# Substitutions in a minibinder against a type 1 fimbrial protein

The target is a type 1 fimbrial protein from Acinetobacter lanii.

Target sequence: MVLGISSSAFAATGTINFTGAVNSTTCAGSVSGGSSGSTNDTVTLPVVSKSDLAAANTTAGKTEFTINLTDGNGNKCVQVVEGANKFAVPYFEYDTGKVNTDGRLKNLQTGGASNVDIQLLNSTEDVIDIKLVGAAQQLSVSADNESYKYYAQYFATNTAGEGEVRGTVTYNIIYK

Starting binder: MILAGLTEEEKKKVRAELEPLLDKYGFKAEYEPNEQNGKWFLFVEPPKELEEAKRVYKVAVEVLRKVIQ

Structure prediction before any mutation:
Amino acid sequence: MVLGISSSAFAATGTINFTGAVNSTTCAGSVSGGSSGSTNDTVTLPVVSKSDLAAANTTAGKTEFTINLTDGNGNKCVQVVEGANKFAVPYFEYDTGKVNTDGRLKNLQTGGASNVDIQLLNSTEDVIDIKLVGAAQQLSVSADNESYKYYAQYFATNTAGEGEVRGTVTYNIIYK
Amino acid sequence: MILAGLTEEEKKKVRAELEPLLDKYGFKAEYEPNEQNGKWFLFVEPPKELEEAKRVYKVAVEVLRKVIQ
Repeated sequence: MVLGISSSAFAATGTINFTGAVNSTTCAGSVSGGSSGSTNDTVTLPVVSKSDLAAANTTAGKTEFTINLTDGNGNKCVQVVEGANKFAVPYFEYDTGKVNTDGRLKNLQTGGASNVDIQLLNSTEDVIDIKLVGAAQQLSVSADNESYKYYAQYFATNTAGEGEVRGTVTYNIIYK
Repeated sequence: MILAGLTEEEKKKVRAELEPLLDKYGFKAEYEPNEQNGKWFLFVEPPKELEEAKRVYKVAVEVLRKVIQ
């Protein structure tokens, strides 16, 4: 963790804490990917320079992560309904304590970087506005619904201040 | 898959504004109640072809942004 460490290029360093709200005892979620220091429930974003976030609507630090949904045997979560398989799909909850009205994660770090949100993107790098769309995964082909790829990045709402960025988001599952 | 959560009022607006556009693309909106919060899940299953799926996603999000203020 490099939070609060001063550097001539230092502008932002961030983490996202994921809270899973599993509605089924047979499906467990974990997070993988992210920068060094990430865990099964956190994604660490890279350190970026203040100049990378110098104007409104600029982005930096795009970082891939995956939500993995598996049953107790390490297999994909599935329910059979009327002879058809339905697979667990994660979605992010709109919680006004964690998500702003633009659908991005608020910076919840007291005394942290000003004018910086965390933005989530789906697997095709389209913006996930959590207020509007809680999950957009697998816009193509596959019934292999076990690992769901996303990206997270810093989003400047105006010229960013220096500091830490800490976001939190809850995800749930739905079978479809 | 496109997944969104709608209030009852937002669902009415989505029916009026999104469904006609989806019909042009040959796709259908499906709605399921969210038992935990009284809202509706909106589902749209985009086409398997990636570029068409991205188009459907873009259209749906643009409509949702107008509806959900």

All structures and binding outcomes here are computed predictions, not measurements.

1. Met1Arg/Ala4Leu/Phe43Trp changes the binder's N-terminus and sheet. Met1 rests on target Val89, Ala4 grazes target Leu132, and Phe43 lies against target Ile174 and Lys176. Carrying these substitutions, the binder is predicted to bind far more weakly than its parent, the starting design. It has no reliable pose. Added charge or bulk may disturb nonpolar packing, and the parent stays.

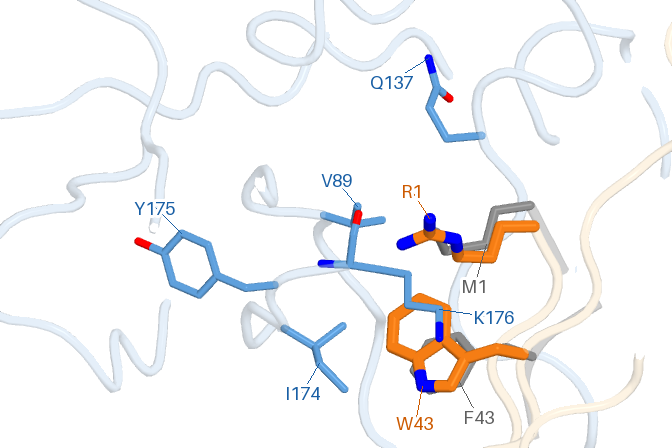
Met1Arg/Phe43Trp on the parent's pose near target Val89, Ile174 and Lys176, with old side chains gray, new ones orange and target residues blue. These views use one predicted model apiece and draw its polar contacts as dashes; only those that persist from model to model count as bonds in the text.

2. In Lys48Arg/Leu64Gln/Ile68Val, binder loop residue Lys48 has no lasting partner, while Leu64 brushes target Leu132 and Val133, and Ile68 sits against that same leucine. When this mutant is modeled, the complex is greatly destabilized, so it is dropped. Its placement is uncertain, but poorer hydrophobic cover for target Leu132 is a plausible cause.

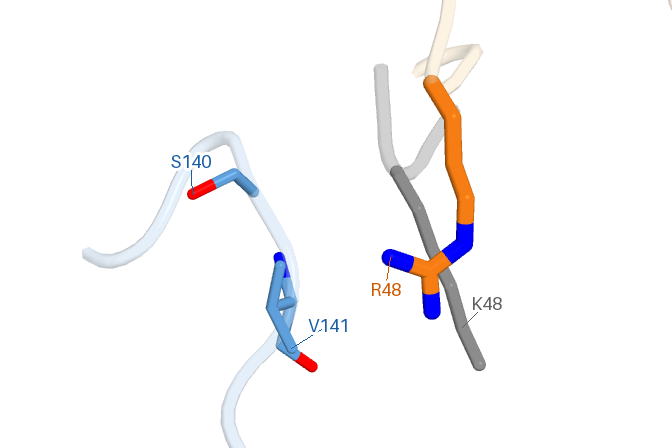
Lys48Arg on the parent's pose, beside target Ser140 and Val141.

3. Glu32Arg/Asn34Tyr/Tyr57Ile alters the binder's second strand and second helix. Glu32 pairs with target Lys176, and Asn34 skims target Tyr91. Tyr57 lies on target Asp126 and Ala136 and hydrogen-bonds to the target's Val127 backbone. The predicted verdict is much worse binding, and the parent stands. No dependable pose emerges; arginine may repel the lysine, and isoleucine lacks tyrosine's hydroxyl.

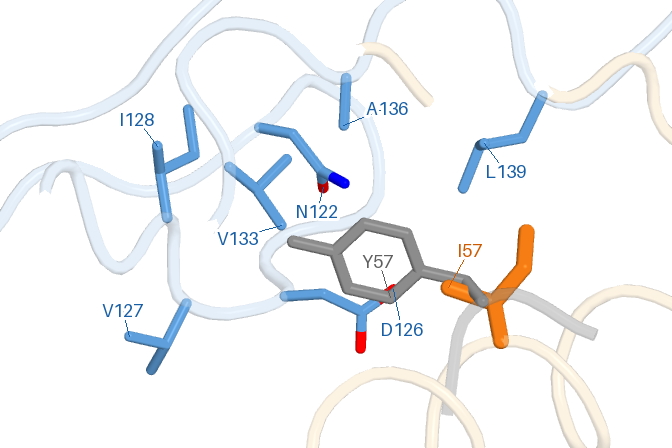
Tyr57Ile on the parent's pose, near target Asp126, Val127 and Ala136.

4. Leu3Phe/Tyr57Leu/Arg65Lys replaces the same binder tyrosine, along with first-strand Leu3, which contacts target Tyr91, and helical Arg65, which pairs with target Asp129 and leans on target Leu132. The combination appears detrimental to predicted binding and is not kept. The new contacts are uncertain, though preserving charge and hydrophobicity seems insufficient, perhaps because shape matters too.

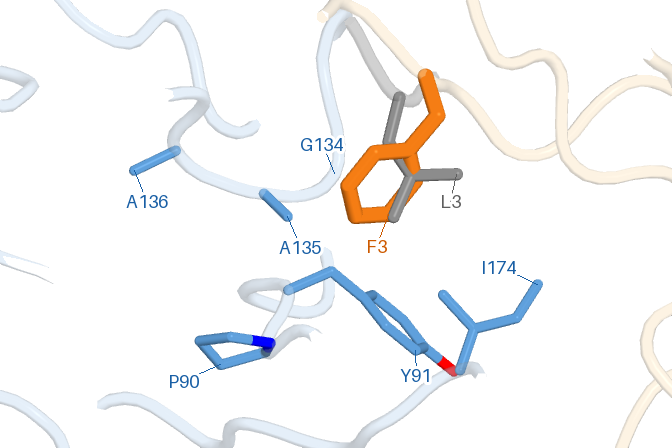
Leu3Phe with target Tyr91, Ala135 and Ile174.

5. Leu3Gln/Ala4Leu/Phe43Asn returns to the binder's sheet, where Leu3 meets target Tyr91, Ala4 just reaches target Leu132, and Phe43 covers target Ile174 and Lys176. This mutant forms a far weaker predicted interaction than the parent and is discarded. It cannot be placed with confidence. Polar amides are probably poor replacements for the hydrophobic side chains at 3 and 43.

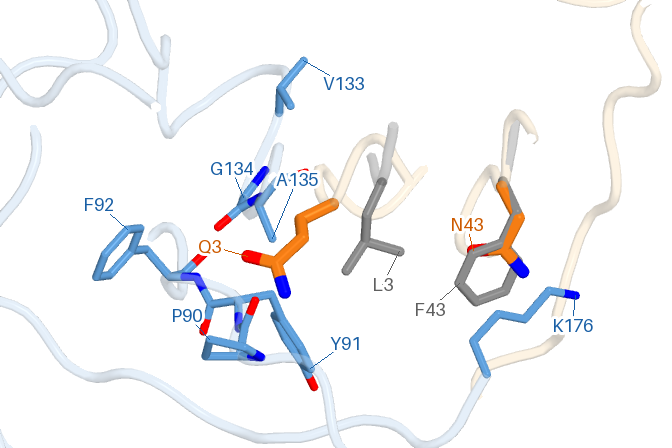
Leu3Gln/Phe43Asn on the parent's pose, near target Tyr91, Ala135 and Lys176.

6. Phe43Arg/Tyr57Lys/Leu64Asp puts charges where the binder meets target Ile174 and Lys176, the Asp126 region and, lightly, Leu132 and Val133. In the model the complex is strongly destabilized, with no trustworthy pose, so the parent remains. Lysine might pair with target Asp126, but burying charges while losing aromatic rings probably costs more.

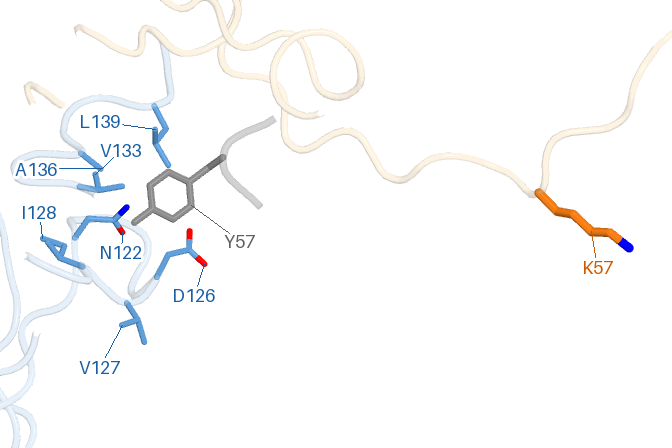
Tyr57Lys on the parent's pose, among target Asp126, Val127 and Ala136.

7. Ile2Glu/Ala4Glu/Ala53Arg changes binder residues that only graze target Ala135, Leu132 and Leu139, respectively. The set appears highly detrimental to computed binding and is dropped. Without a settled pose I can only infer that these nonpolar neighbors offer charged groups little in return for displaced water.

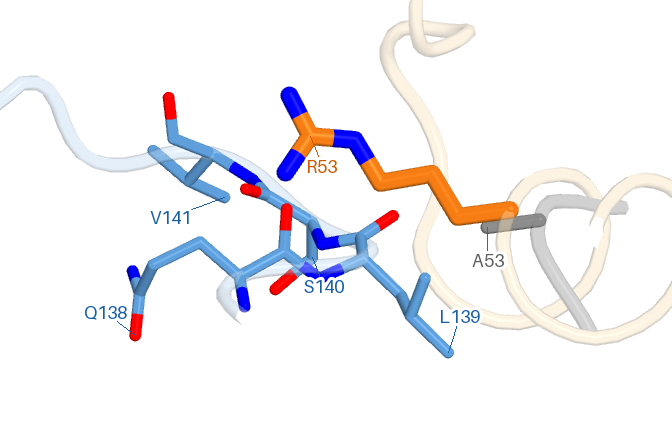
Ala53Arg on the parent's pose, beside target Gln138, Leu139 and Ser140.

8. In Leu3Ile/Asp23Lys/Pro46Asn, binder Leu3 touches target Tyr91; in the binder's loops, Asp23 has no steady partner and Pro46 rests on target Leu139. The predicted verdict is greatly improved binding, and this mutant becomes the parent. Ile3 nestles among target Val89, Tyr91, Ala135 and Ile174, and its backbone hydrogen-bonds to those of target Gly134 and Ala135. Asn46 bonds to the target's Gln137 backbone, Lys23 stays unengaged, and binder Lys54 gains a salt bridge to target Asp126. Beta-branched isoleucine favors strand geometry and may help the backbones pair, though the substitutions cannot be credited separately.

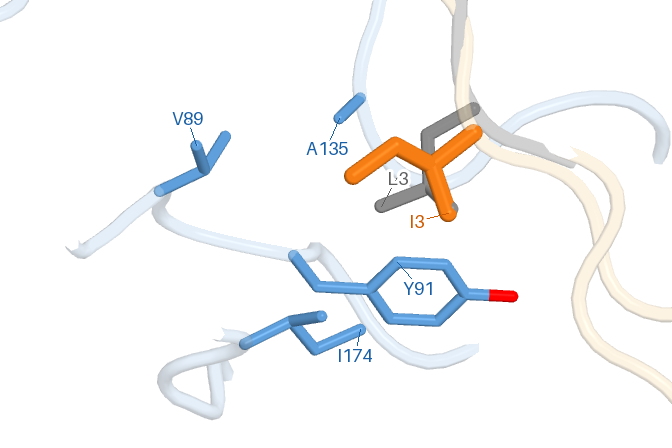
Leu3Ile among target Val89, Tyr91, Ala135 and Ile174.

9. Met1Val/Lys54Leu/Ile68Phe starts from this parent, where Met1 touches target Lys176 and shares a backbone hydrogen bond with target Gln137. Binder Lys54 and Ile68 engage target Asp126 and Leu132, respectively. With these changes, the predicted interaction is far weaker than the parent's, and the mutant is set aside. Its pose is unresolved, but leucine cannot keep the salt bridge, and phenylalanine may crowd target Leu132.

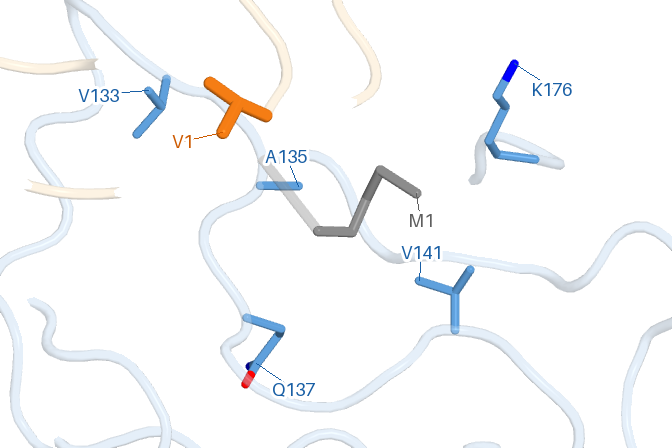
Met1Val on the parent's pose, near target Gln137 and Lys176.

10. Ile2Val/Ile3Val/Lys54Gln shortens binder Ile2, which brushes target Val133 and Ala135, and Ile3, seated beside target Tyr91, while neutralizing the partner of target Asp126. Once modeled, the complex is much less stable and has no clear arrangement, so the parent is kept. Valine is also beta-branched, so lost nonpolar volume or the missing charge seems likelier than strand preference to explain this.

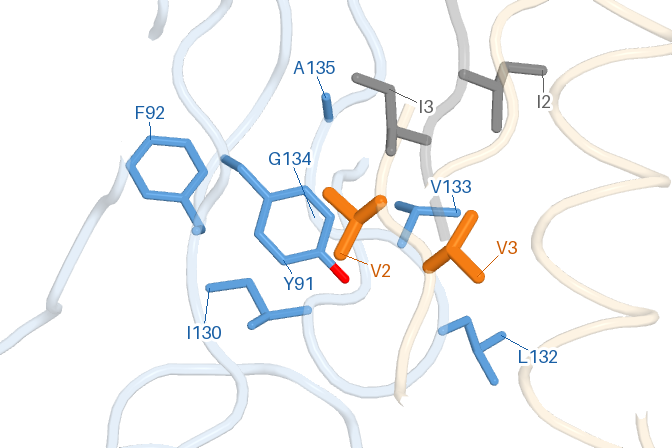
Ile2Val/Ile3Val on the parent's pose, near target Tyr91, Val133 and Ala135.

11. Ile3Leu/Lys54Ala/Tyr57Ile restores leucine opposite target Tyr91 and replaces the binder's helical lysine and tyrosine, both in contact with target Asp126. These substitutions appear very damaging to predicted binding and are not retained. No reliable contacts can be read, but the strand and helix footholds may be loosening together.

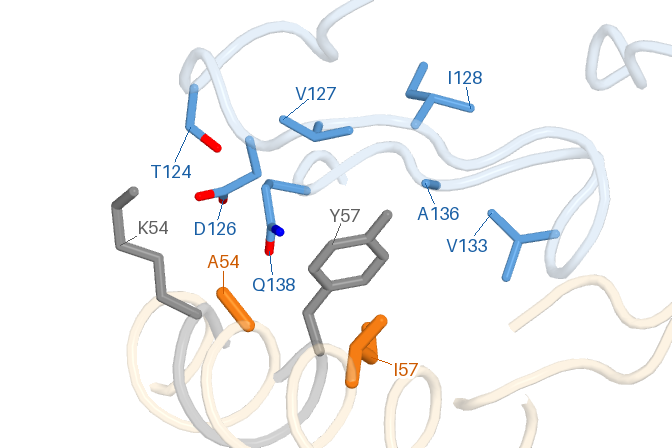
Lys54Ala/Tyr57Ile on the parent's pose, near target Asp126, Val127 and Ala136.

12. In Phe41Ser/Ala53Leu/Lys54Met, the binder's third-strand Phe41 lies against target Tyr91 and Ile174, Ala53 skims target Gln138, and Lys54 pairs with target Asp126. The computed verdict is much poorer binding, leaving the parent in place. The pose is doubtful. Serine presumably leaves hydrophobic surface uncovered, while methionine offers much of lysine's reach without its charge.

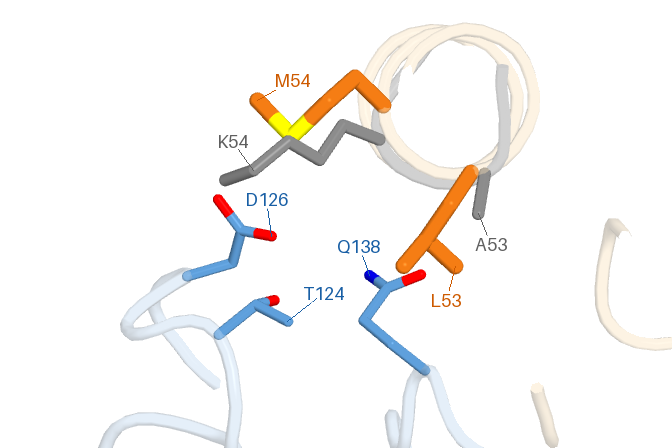
Ala53Leu/Lys54Met on the parent's pose, beside target Thr124, Asp126 and Gln138.

13. Gly5Lys/Arg15Glu/Ala60Val adds a side chain at binder Gly5, whose backbone hydrogen-bonds to target Tyr91; the helical Arg15 and Ala60 make no persistent target contact. This mutant forms a stronger predicted interaction than the parent and replaces it. Lys5 keeps the backbone bond, lies along target Tyr91 and forms a salt bridge with target Glu93. Glu15 and Val60 remain unengaged. Binder Leu64 now settles against target Leu132, while binder Phe41 loses its packing against target Tyr91. Lysine's nonpolar stem and charged tip suit a ring beside an acid, making it the likeliest contributor, although it is not tested alone.

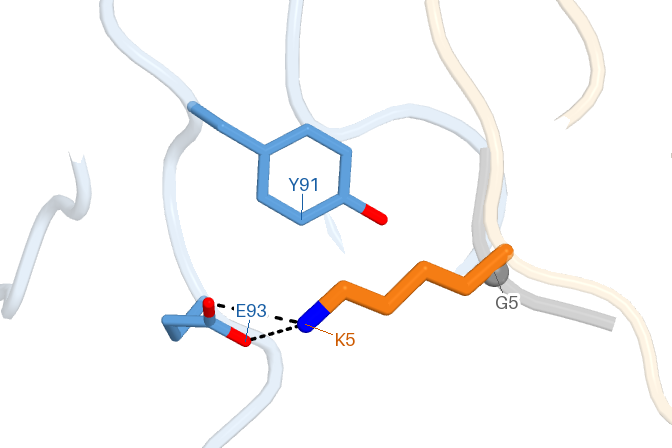
Gly5Lys with target Tyr91 and Glu93.

14. Glu32Leu/Leu50Tyr/Tyr57Gln changes the binder's Glu32, paired with target Lys176, Leu50, resting on target Leu139, and Tyr57, lying over target Asp126 and Ala136. When it is modeled, the complex is severely destabilized, and the parent stays. With no credible pose to inspect, I suspect the lost salt bridge and the missing ring at 57, perhaps with crowding at 50.

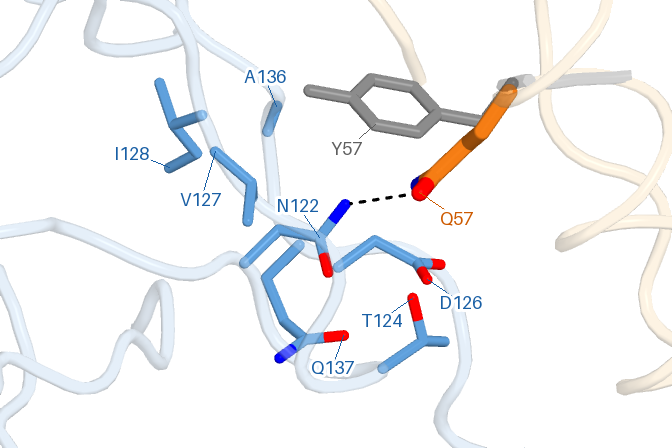
Tyr57Gln with target Asp126, Val127 and Ala136.

15. Ile3Asn/Lys54Pro/Arg65Lys replaces binder Ile3 in the patch around target Tyr91, Lys54 opposite target Asp126, and Arg65, which now simply leans on target Leu132. The combination appears strongly detrimental to predicted binding and is dropped. Its contacts cannot be assigned, but asparagine probably suits the nonpolar patch poorly, and proline removes a charge and may distort the helix.

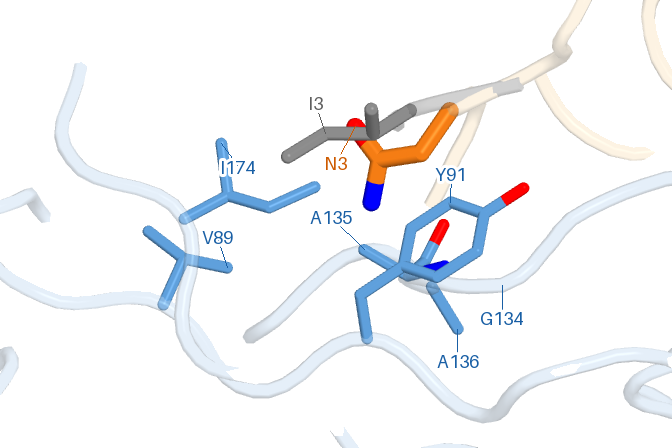
Ile3Asn on the parent's pose, among target Val89, Tyr91, Ala135 and Ile174.

The best design is mutant 13, which carries Leu3Ile/Gly5Lys/Arg15Glu/Asp23Lys/Pro46Asn/Ala60Val. It is predicted to bind far better than the starting design, with a confidently modeled interface.

Final binder: MIIAKLTEEEKKKVEAELEPLLKKYGFKAEYEPNEQNGKWFLFVENPKELEEAKRVYKVVVEVLRKVIQ

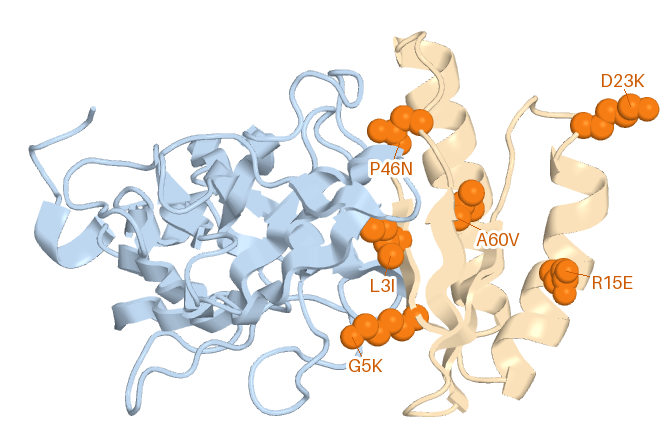
The final complex, with the target pale blue, the binder pale orange and side chains that differ from the start as orange spheres.

The predictions favor a binder whose first strand pairs with target Gly134 and Ala135, with isoleucine at 3 filling the adjacent hydrophobic patch and lysine at 5 reaching along target Tyr91 to Glu93. Binder Phe41 and Phe43 cover target Ile174, while acids at 30 and 32 pair with target Lys176. The second helix supplies a positive charge at 54 for target Asp126, a tyrosine at 57 that both packs and hydrogen-bonds, and a leucine at 50 for target Leu139. Binder Leu64, Arg65 and Ile68 gather around target Leu132. Hydrogen bonds link binder Asn46 to the target backbone, now at Gln138, and the binder's Gln69 backbone to target Lys131.

The predictions disfavor combinations that put polar or charged groups on the nonpolar contacts, shrink Ile3, or replace Glu32, Phe43, Lys54 or Tyr57 in the binder. Since every mutant combines substitutions, each single-position preference remains an inference.